# Redesigning a nanobody against a bacterial polyketide cyclase/dehydrase

The target, a polyketide cyclase/dehydrase from Erythrobacter dokdonensis: MPSIWHLWTDPDTWGAWDGGPIQARAATPLGPGVEGVVVPQAGPEACFTIINWQPQRSYRFATRLPLARLIVDRAVVGECPVTIRHTVWFEGLLAPLWSAILGPGFRRALPSTLTRLVALAEMGGPQ

The starting nanobody: QVQLQESGGGLVQAGGSLRLSCAASGRTDGLYAMGWFRQAPGKEREFVAAVVWSSGSTYNADSVKGRFTISRDNAKNTVSLQMNSLKPEDTAVYYCAAVVYSDKDRDGDDYWGQGTQVTVSS

The site on the target combines a hydrophobic helical stretch (Pro96, Leu97, Trp98, Ala100, Ile101) with loops bearing Gly43, Pro44, Glu45, Pro66, Leu67, Leu93 and Leu94. Numbering is sequential along each chain, including the nanobody. All structures and binding effects here are computed, not measured, and may be mistaken. Each design alters the incumbent, the best design so far.

## Y32W and V52I

What happens when two binder side chains facing the helix grow, through Y32W in CDR1 and V52I in CDR2? The design is superior by the score and becomes the incumbent. Trp32 keeps the tyrosine's contacts with the target's Trp98 and Ile101 and adds Leu97. Ile52 trades Ile101 for Leu97, while the binder's Phe47 picks up the target's Leu94. Fuller coverage of this greasy surface may explain the gain, though neither change can claim it alone.

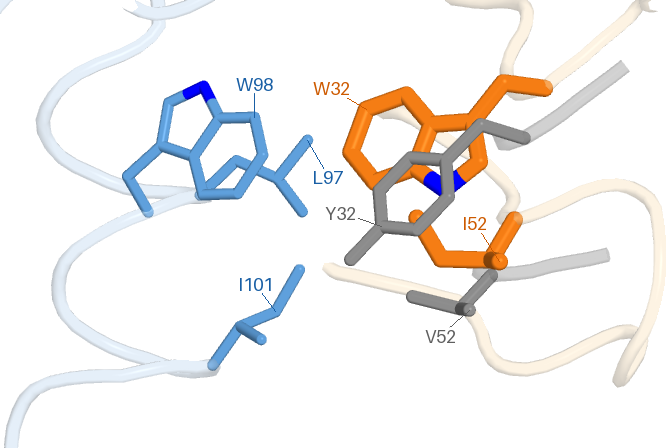
Y32W and V52I beside the target's Leu97, Trp98 and Ile101, with old side chains gray, new ones orange and target residues blue. Dashes in these pictures mark polar contacts in a single prediction; some don't hold up in repeat predictions, and the text doesn't count them.

## D107W

Is a CDR3 salt bridge worth exchanging for an aromatic ring, as in D107W? By the score the result is far superior, and it takes over as incumbent. Asp107 pairs with the target's Arg64, whereas Trp107 lies against its Pro44, Pro66 and Trp98. The binder's Asp105 also gains a backbone-to-backbone hydrogen bond with Glu45, and its Phe37 reaches Leu67, although its Tyr101 leaves Pro66. Proline rings stack well on aromatics, so the broad indole probably earns more than the ion pair does.

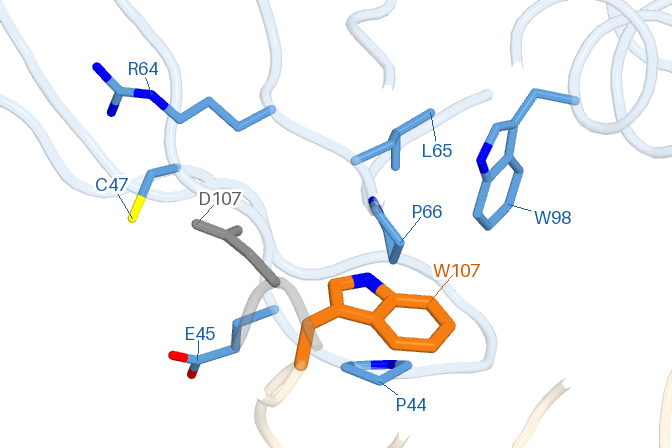
D107W with the target's Pro44, Glu45, Arg64, Pro66 and Trp98.

## W32L and Y59F

How do W32L and Y59F fare, one shrinking a CDR1 side chain and the other removing a CDR2 hydroxyl? They score as far inferior and are discarded. In the incumbent, Trp32 and Tyr59 both cover the target's Leu97 and Ile101; the variant has no reliable docking arrangement. Leucine may be too small to replace the indole, but the two effects cannot be separated.

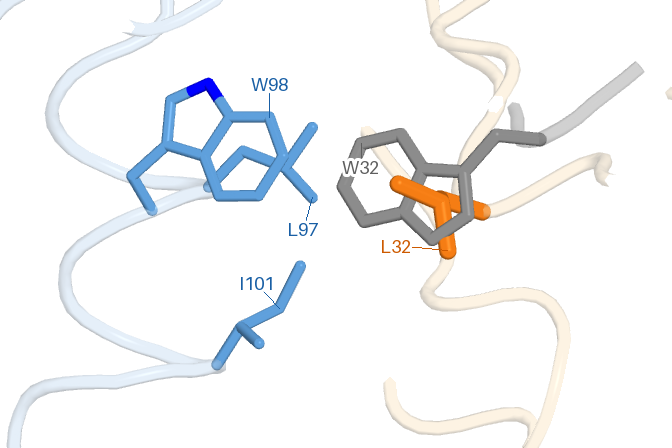
W32L near the target's Leu97, Trp98 and Ile101.

## V99A

What do two methyl groups matter, when V99A removes them from CDR3? The design is far inferior by the score, so the valine stays. Val99 rests on the target's Pro66, and with alanine the complex cannot be modelled with confidence. The branched side chain may fill a gap there or help brace the loop.

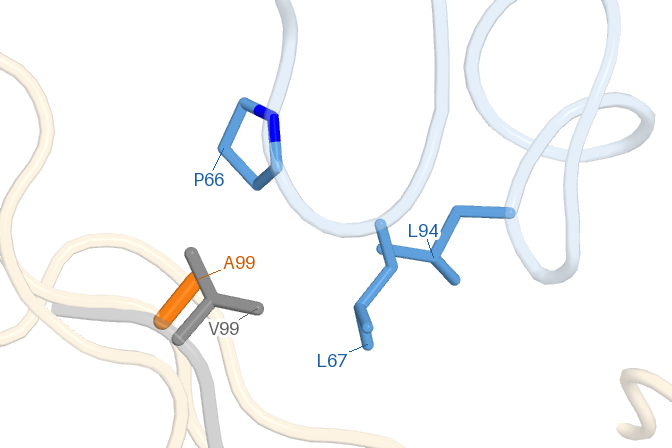
V99A near the target's Pro66, Leu67 and Leu94.

## Y101F and W107V

Where does CDR3 settle with Y101F and W107V? In an arrangement far inferior by the score, leaving the incumbent in place. Phe101 moves from the target's Pro44 to Pro66, and Val107 meets Arg64 and Leu65 instead of the two prolines and Trp98. The binder's Arg106 gains packing against Glu45, but Asp105 loses its backbone bond. Valine seems unable to span the surface that tryptophan covers, though Phe101 may share the blame.

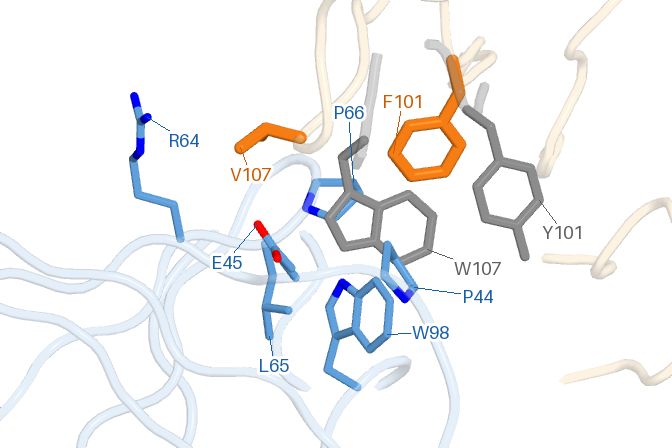
Y101F and W107V with the target's Pro44, Arg64, Leu65, Pro66 and Trp98.

## Y59D and D110S

What about Y59D in CDR2 together with D110S in CDR3? The score marks the pair as far inferior, and neither is kept. Tyr59 lies across the target's Leu97, Ala100 and Ile101, and Asp110 against its Leu67; the variant cannot be placed reliably. A carboxylate beside the nonpolar helix could be costly, as could losing Asp110.

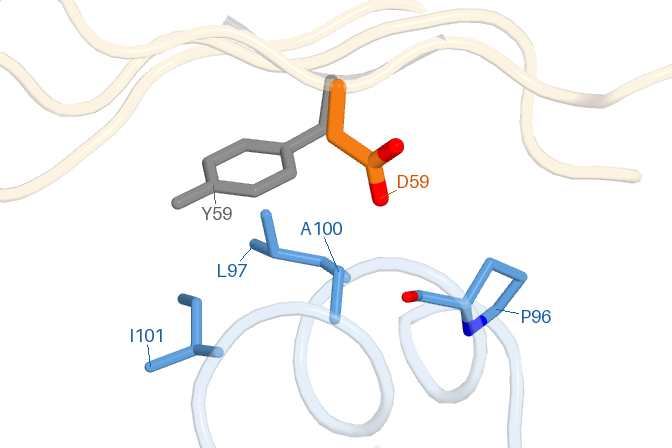
Y59D, overlaid on the earlier design's pose, near the target's Pro96, Leu97, Ala100 and Ile101.

## R106K and D110G

How does CDR3 respond to R106K, which keeps a charge, and D110G, which removes a side chain? This design is inferior by the score and is dropped. Arg106 forms a salt bridge with the target's Glu45, but Lys106 only grazes Pro44 and Glu45. Gly110 gives up Leu67, as does the binder's Phe37, and Ile52 slips off Leu97. The losses suggest a general loosening that either change could cause.

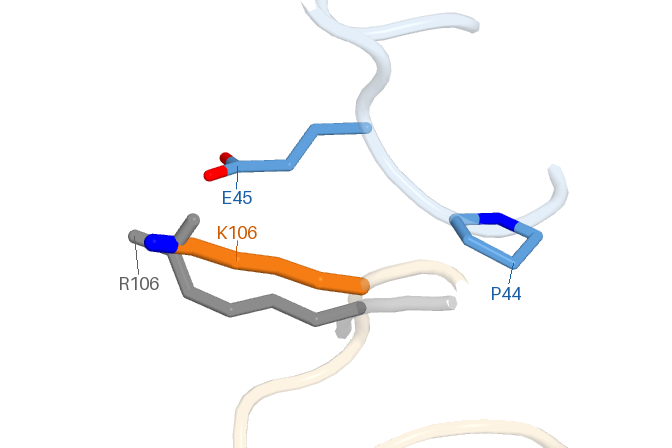
R106K beside the target's Pro44 and Glu45.

## S102R and D105N

What comes of making CDR3 more positive with S102R and D105N? A design superior by the score, and a new incumbent. Neither serine nor arginine at 102 touches the target steadily, and Asn105 keeps the aspartate's backbone bond to Glu45. The contacts do not explain the gain, though less repulsion near the target's acidic Glu45 is a possibility.

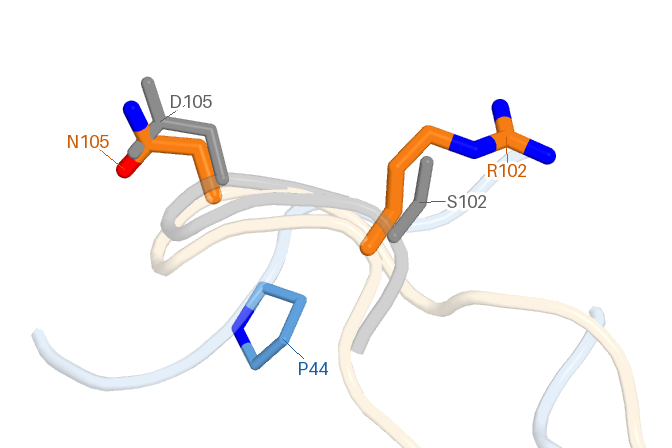
S102R and D105N with the target's Pro44.

## N105Y and W107G

Can the aromatic bulk move along CDR3, through N105Y and W107G? The variant is far inferior by the score and is set aside. Asn105 bonds to the backbone of the target's Glu45 and Trp107 covers its Pro44, Pro66 and Trp98, but no trustworthy complex emerges with their replacements. Glycine offers nothing to pack with, and tyrosine two positions away apparently cannot compensate.

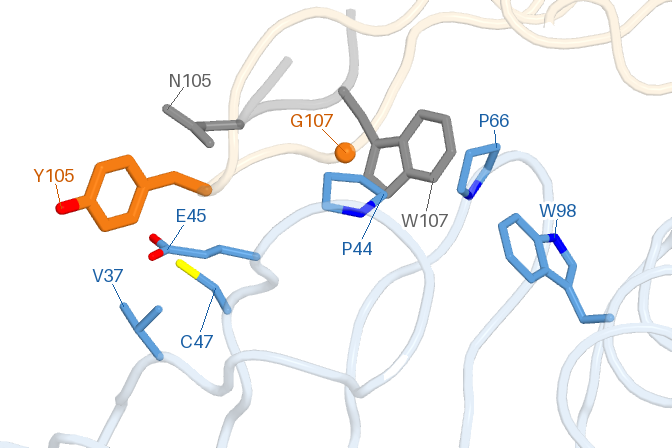
N105Y and W107G near the target's Pro44, Glu45, Pro66 and Trp98.

## W107P

Does a different ring serve, with W107P alone? The score rates it far inferior, and Trp107 remains. Tryptophan's fit against the target's Pro44, Pro66 and Trp98 gives way to an uncertain placement of the whole binder. Proline has much less surface and restricts the backbone, and either could matter.

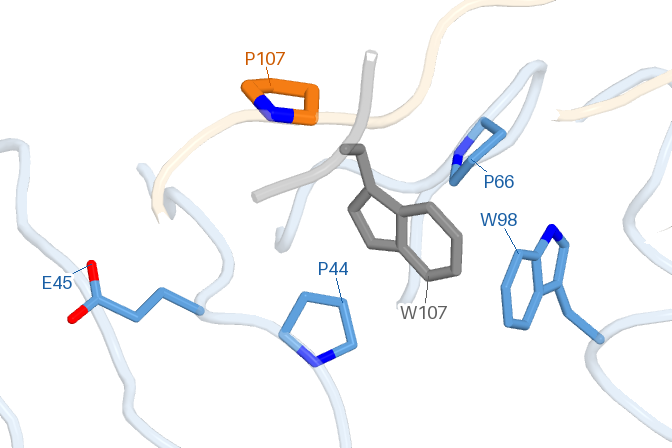
W107P near the target's Pro44, Glu45, Pro66 and Trp98.

## W32N and N105I

What if CDR1 turns more polar with W32N while CDR3 turns greasier with N105I? The incumbent holds, since this pair is far inferior by the score. With no dependable model of the complex, neither Trp32's helix packing nor Asn105's backbone bond has a clear successor. A small amide seems a poor match for the target's Leu97, Trp98 and Ile101, although isoleucine could also disturb CDR3.

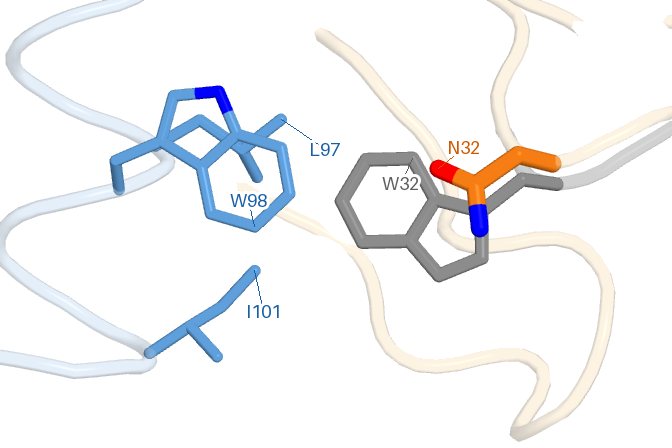
W32N near the target's Leu97, Trp98 and Ile101.

## I52F and D110G

How does I52F in CDR2 combine with D110G? The combination scores as far inferior and is not retained. Phe52 adds the target's Ile101 to isoleucine's contact with Leu97, but the binder's Trp32 loses Leu97 and its Tyr59 loses Ile101. The ring may crowd its neighbours, while Gly110 again abandons Leu67.

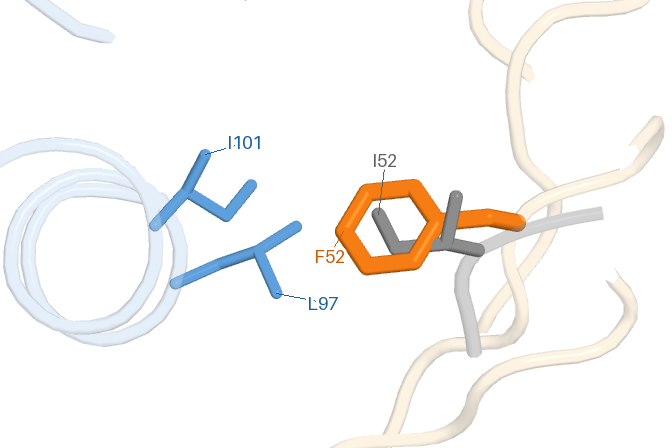
I52F against the target's Leu97 and Ile101.

## R106M and W107Y

What follows from R106M and W107Y, side by side in CDR3? Judged by the score the design is far inferior, and the incumbent stands. Arg106 now only brushes the target's Pro44, whereas Met106 meets Glu45, Ala46 and Cys47. Tyr107 leaves the prolines and Trp98 for Cys47 and Arg64. The binder's Tyr101 regains Pro66, but Asn105's backbone bond disappears. The loop appears to shift, and its new contacts do not make up for the old.

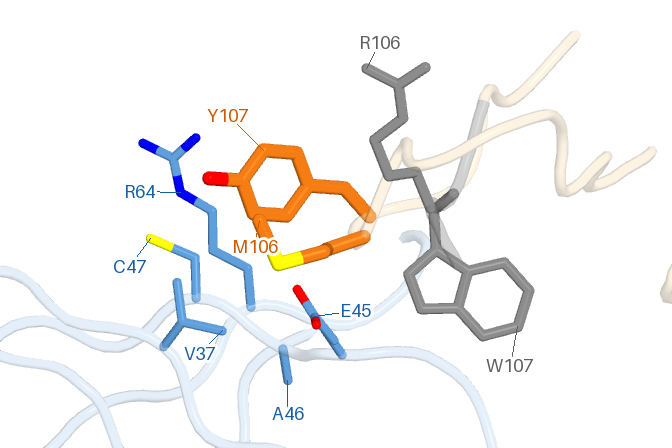
R106M and W107Y, with the old binder overlaid on the new pose, near the target's Val37, Glu45, Ala46, Cys47 and Arg64.

## A50M and W107M

How do two flexible methionines perform, A50M in CDR2 and W107M in CDR3? They are far inferior by the score, and both are dropped. Met50 adds the target's Leu94 to alanine's contact with Leu97. Met107, however, reaches only Arg64, and Asn105 again loses its bond to Glu45. Hydrophobicity without the indole's flat shape seems insufficient, though Met50 is not tested separately.

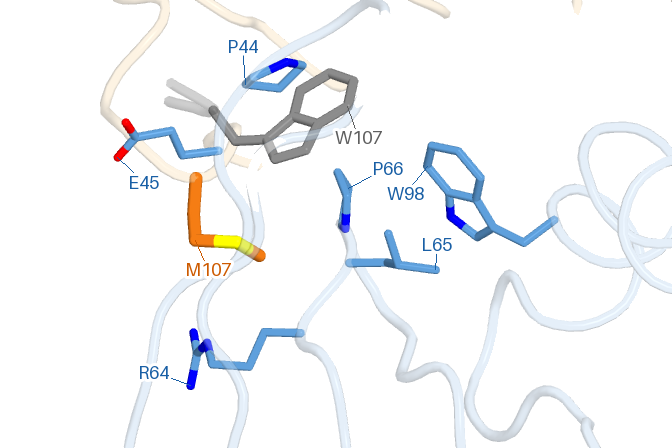
W107M with the target's Pro44, Arg64, Pro66 and Trp98.

## Y101A and N105G

What does trimming CDR3 with Y101A and N105G do? It gives a design inferior by the score, which is not carried forward. Ala101 scarcely reaches the target's Pro44, where the tyrosine packs, and the binder's Trp32 loses Leu97 and Ile101. Gly105 preserves the backbone bond to Glu45, which needs no side chain. Lost packing is thus a plausible cause, though glycine's flexibility may contribute.

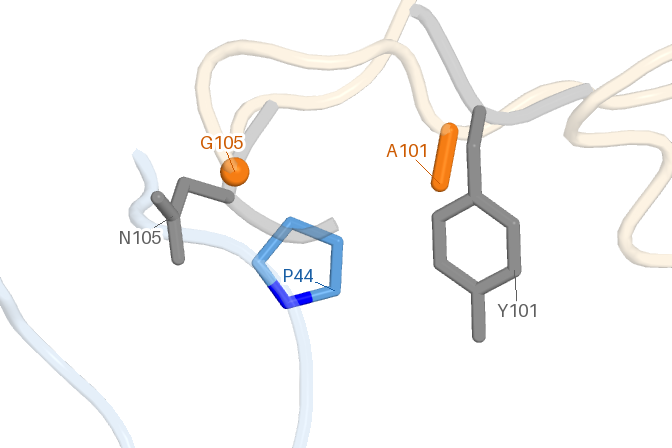
Y101A and N105G beside the target's Pro44.

## Y59N

What happens when Y59N alone puts a neutral amide in CDR2? The design is about level by the score, so the incumbent keeps its place. Asn59 retains the target's Leu97 but loses Ala100 and Ile101. Those contacts seem dispensable, so loss of the ring alone is unlikely to explain the earlier outcome of Y59D with D110S.

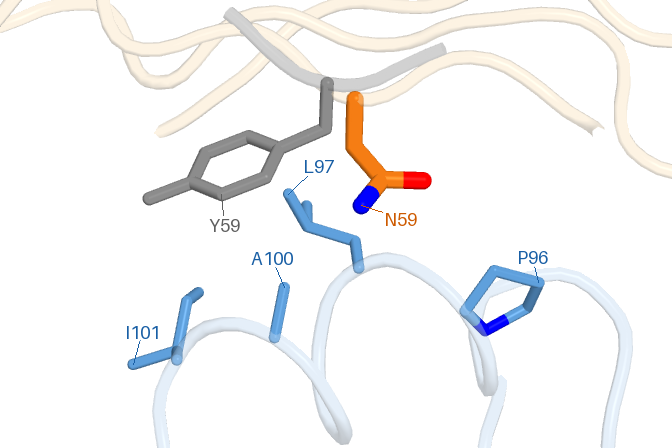
Y59N near the target's Pro96, Leu97, Ala100 and Ile101.

## What this target wants

The best design carries Y32W, V52I, S102R, D105N and D107W. It is far superior to the start by the score, and its interface is predicted with confidence.

Its sequence: QVQLQESGGGLVQAGGSLRLSCAASGRTDGLWAMGWFRQAPGKEREFVAAVIWSSGSTYNADSVKGRFTISRDNAKNTVSLQMNSLKPEDTAVYYCAAVVYRDKNRWGDDYWGQGTQVTVSS

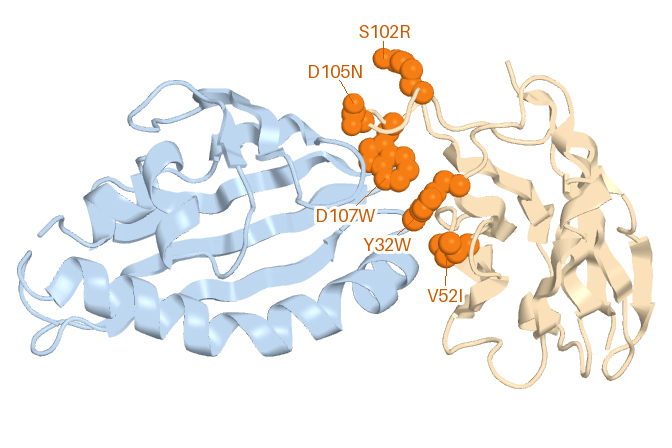
The final complex, with the target pale blue, the binder pale orange and side chains that differ from the start as orange spheres.

The predictions favor broad, well-fitted nonpolar packing. The clearest preferences in the binder, each tested alone, are tryptophan at 107, over the target's Pro44, Pro66 and Trp98, and valine rather than alanine at 99, against Pro66. Paired changes suggest tryptophan at 32 and isoleucine at 52 on the helix, tyrosine at 101 on Pro44, and aspartate at 110 beside Leu67. The binder's framework residues Phe37, Arg45, Phe47 and Trp112, never varied, cover the target's Leu67, Leu93, Leu94 and Pro96.

The predictions also favor Arg102 with Asn105, and a CDR3 that keeps its backbone bond to the target's Glu45, while position 59 accepts tyrosine or asparagine. They weigh against shrinking the binder's side chains at 32, 99 or 107, and against adding contacts that come at the expense of those already made.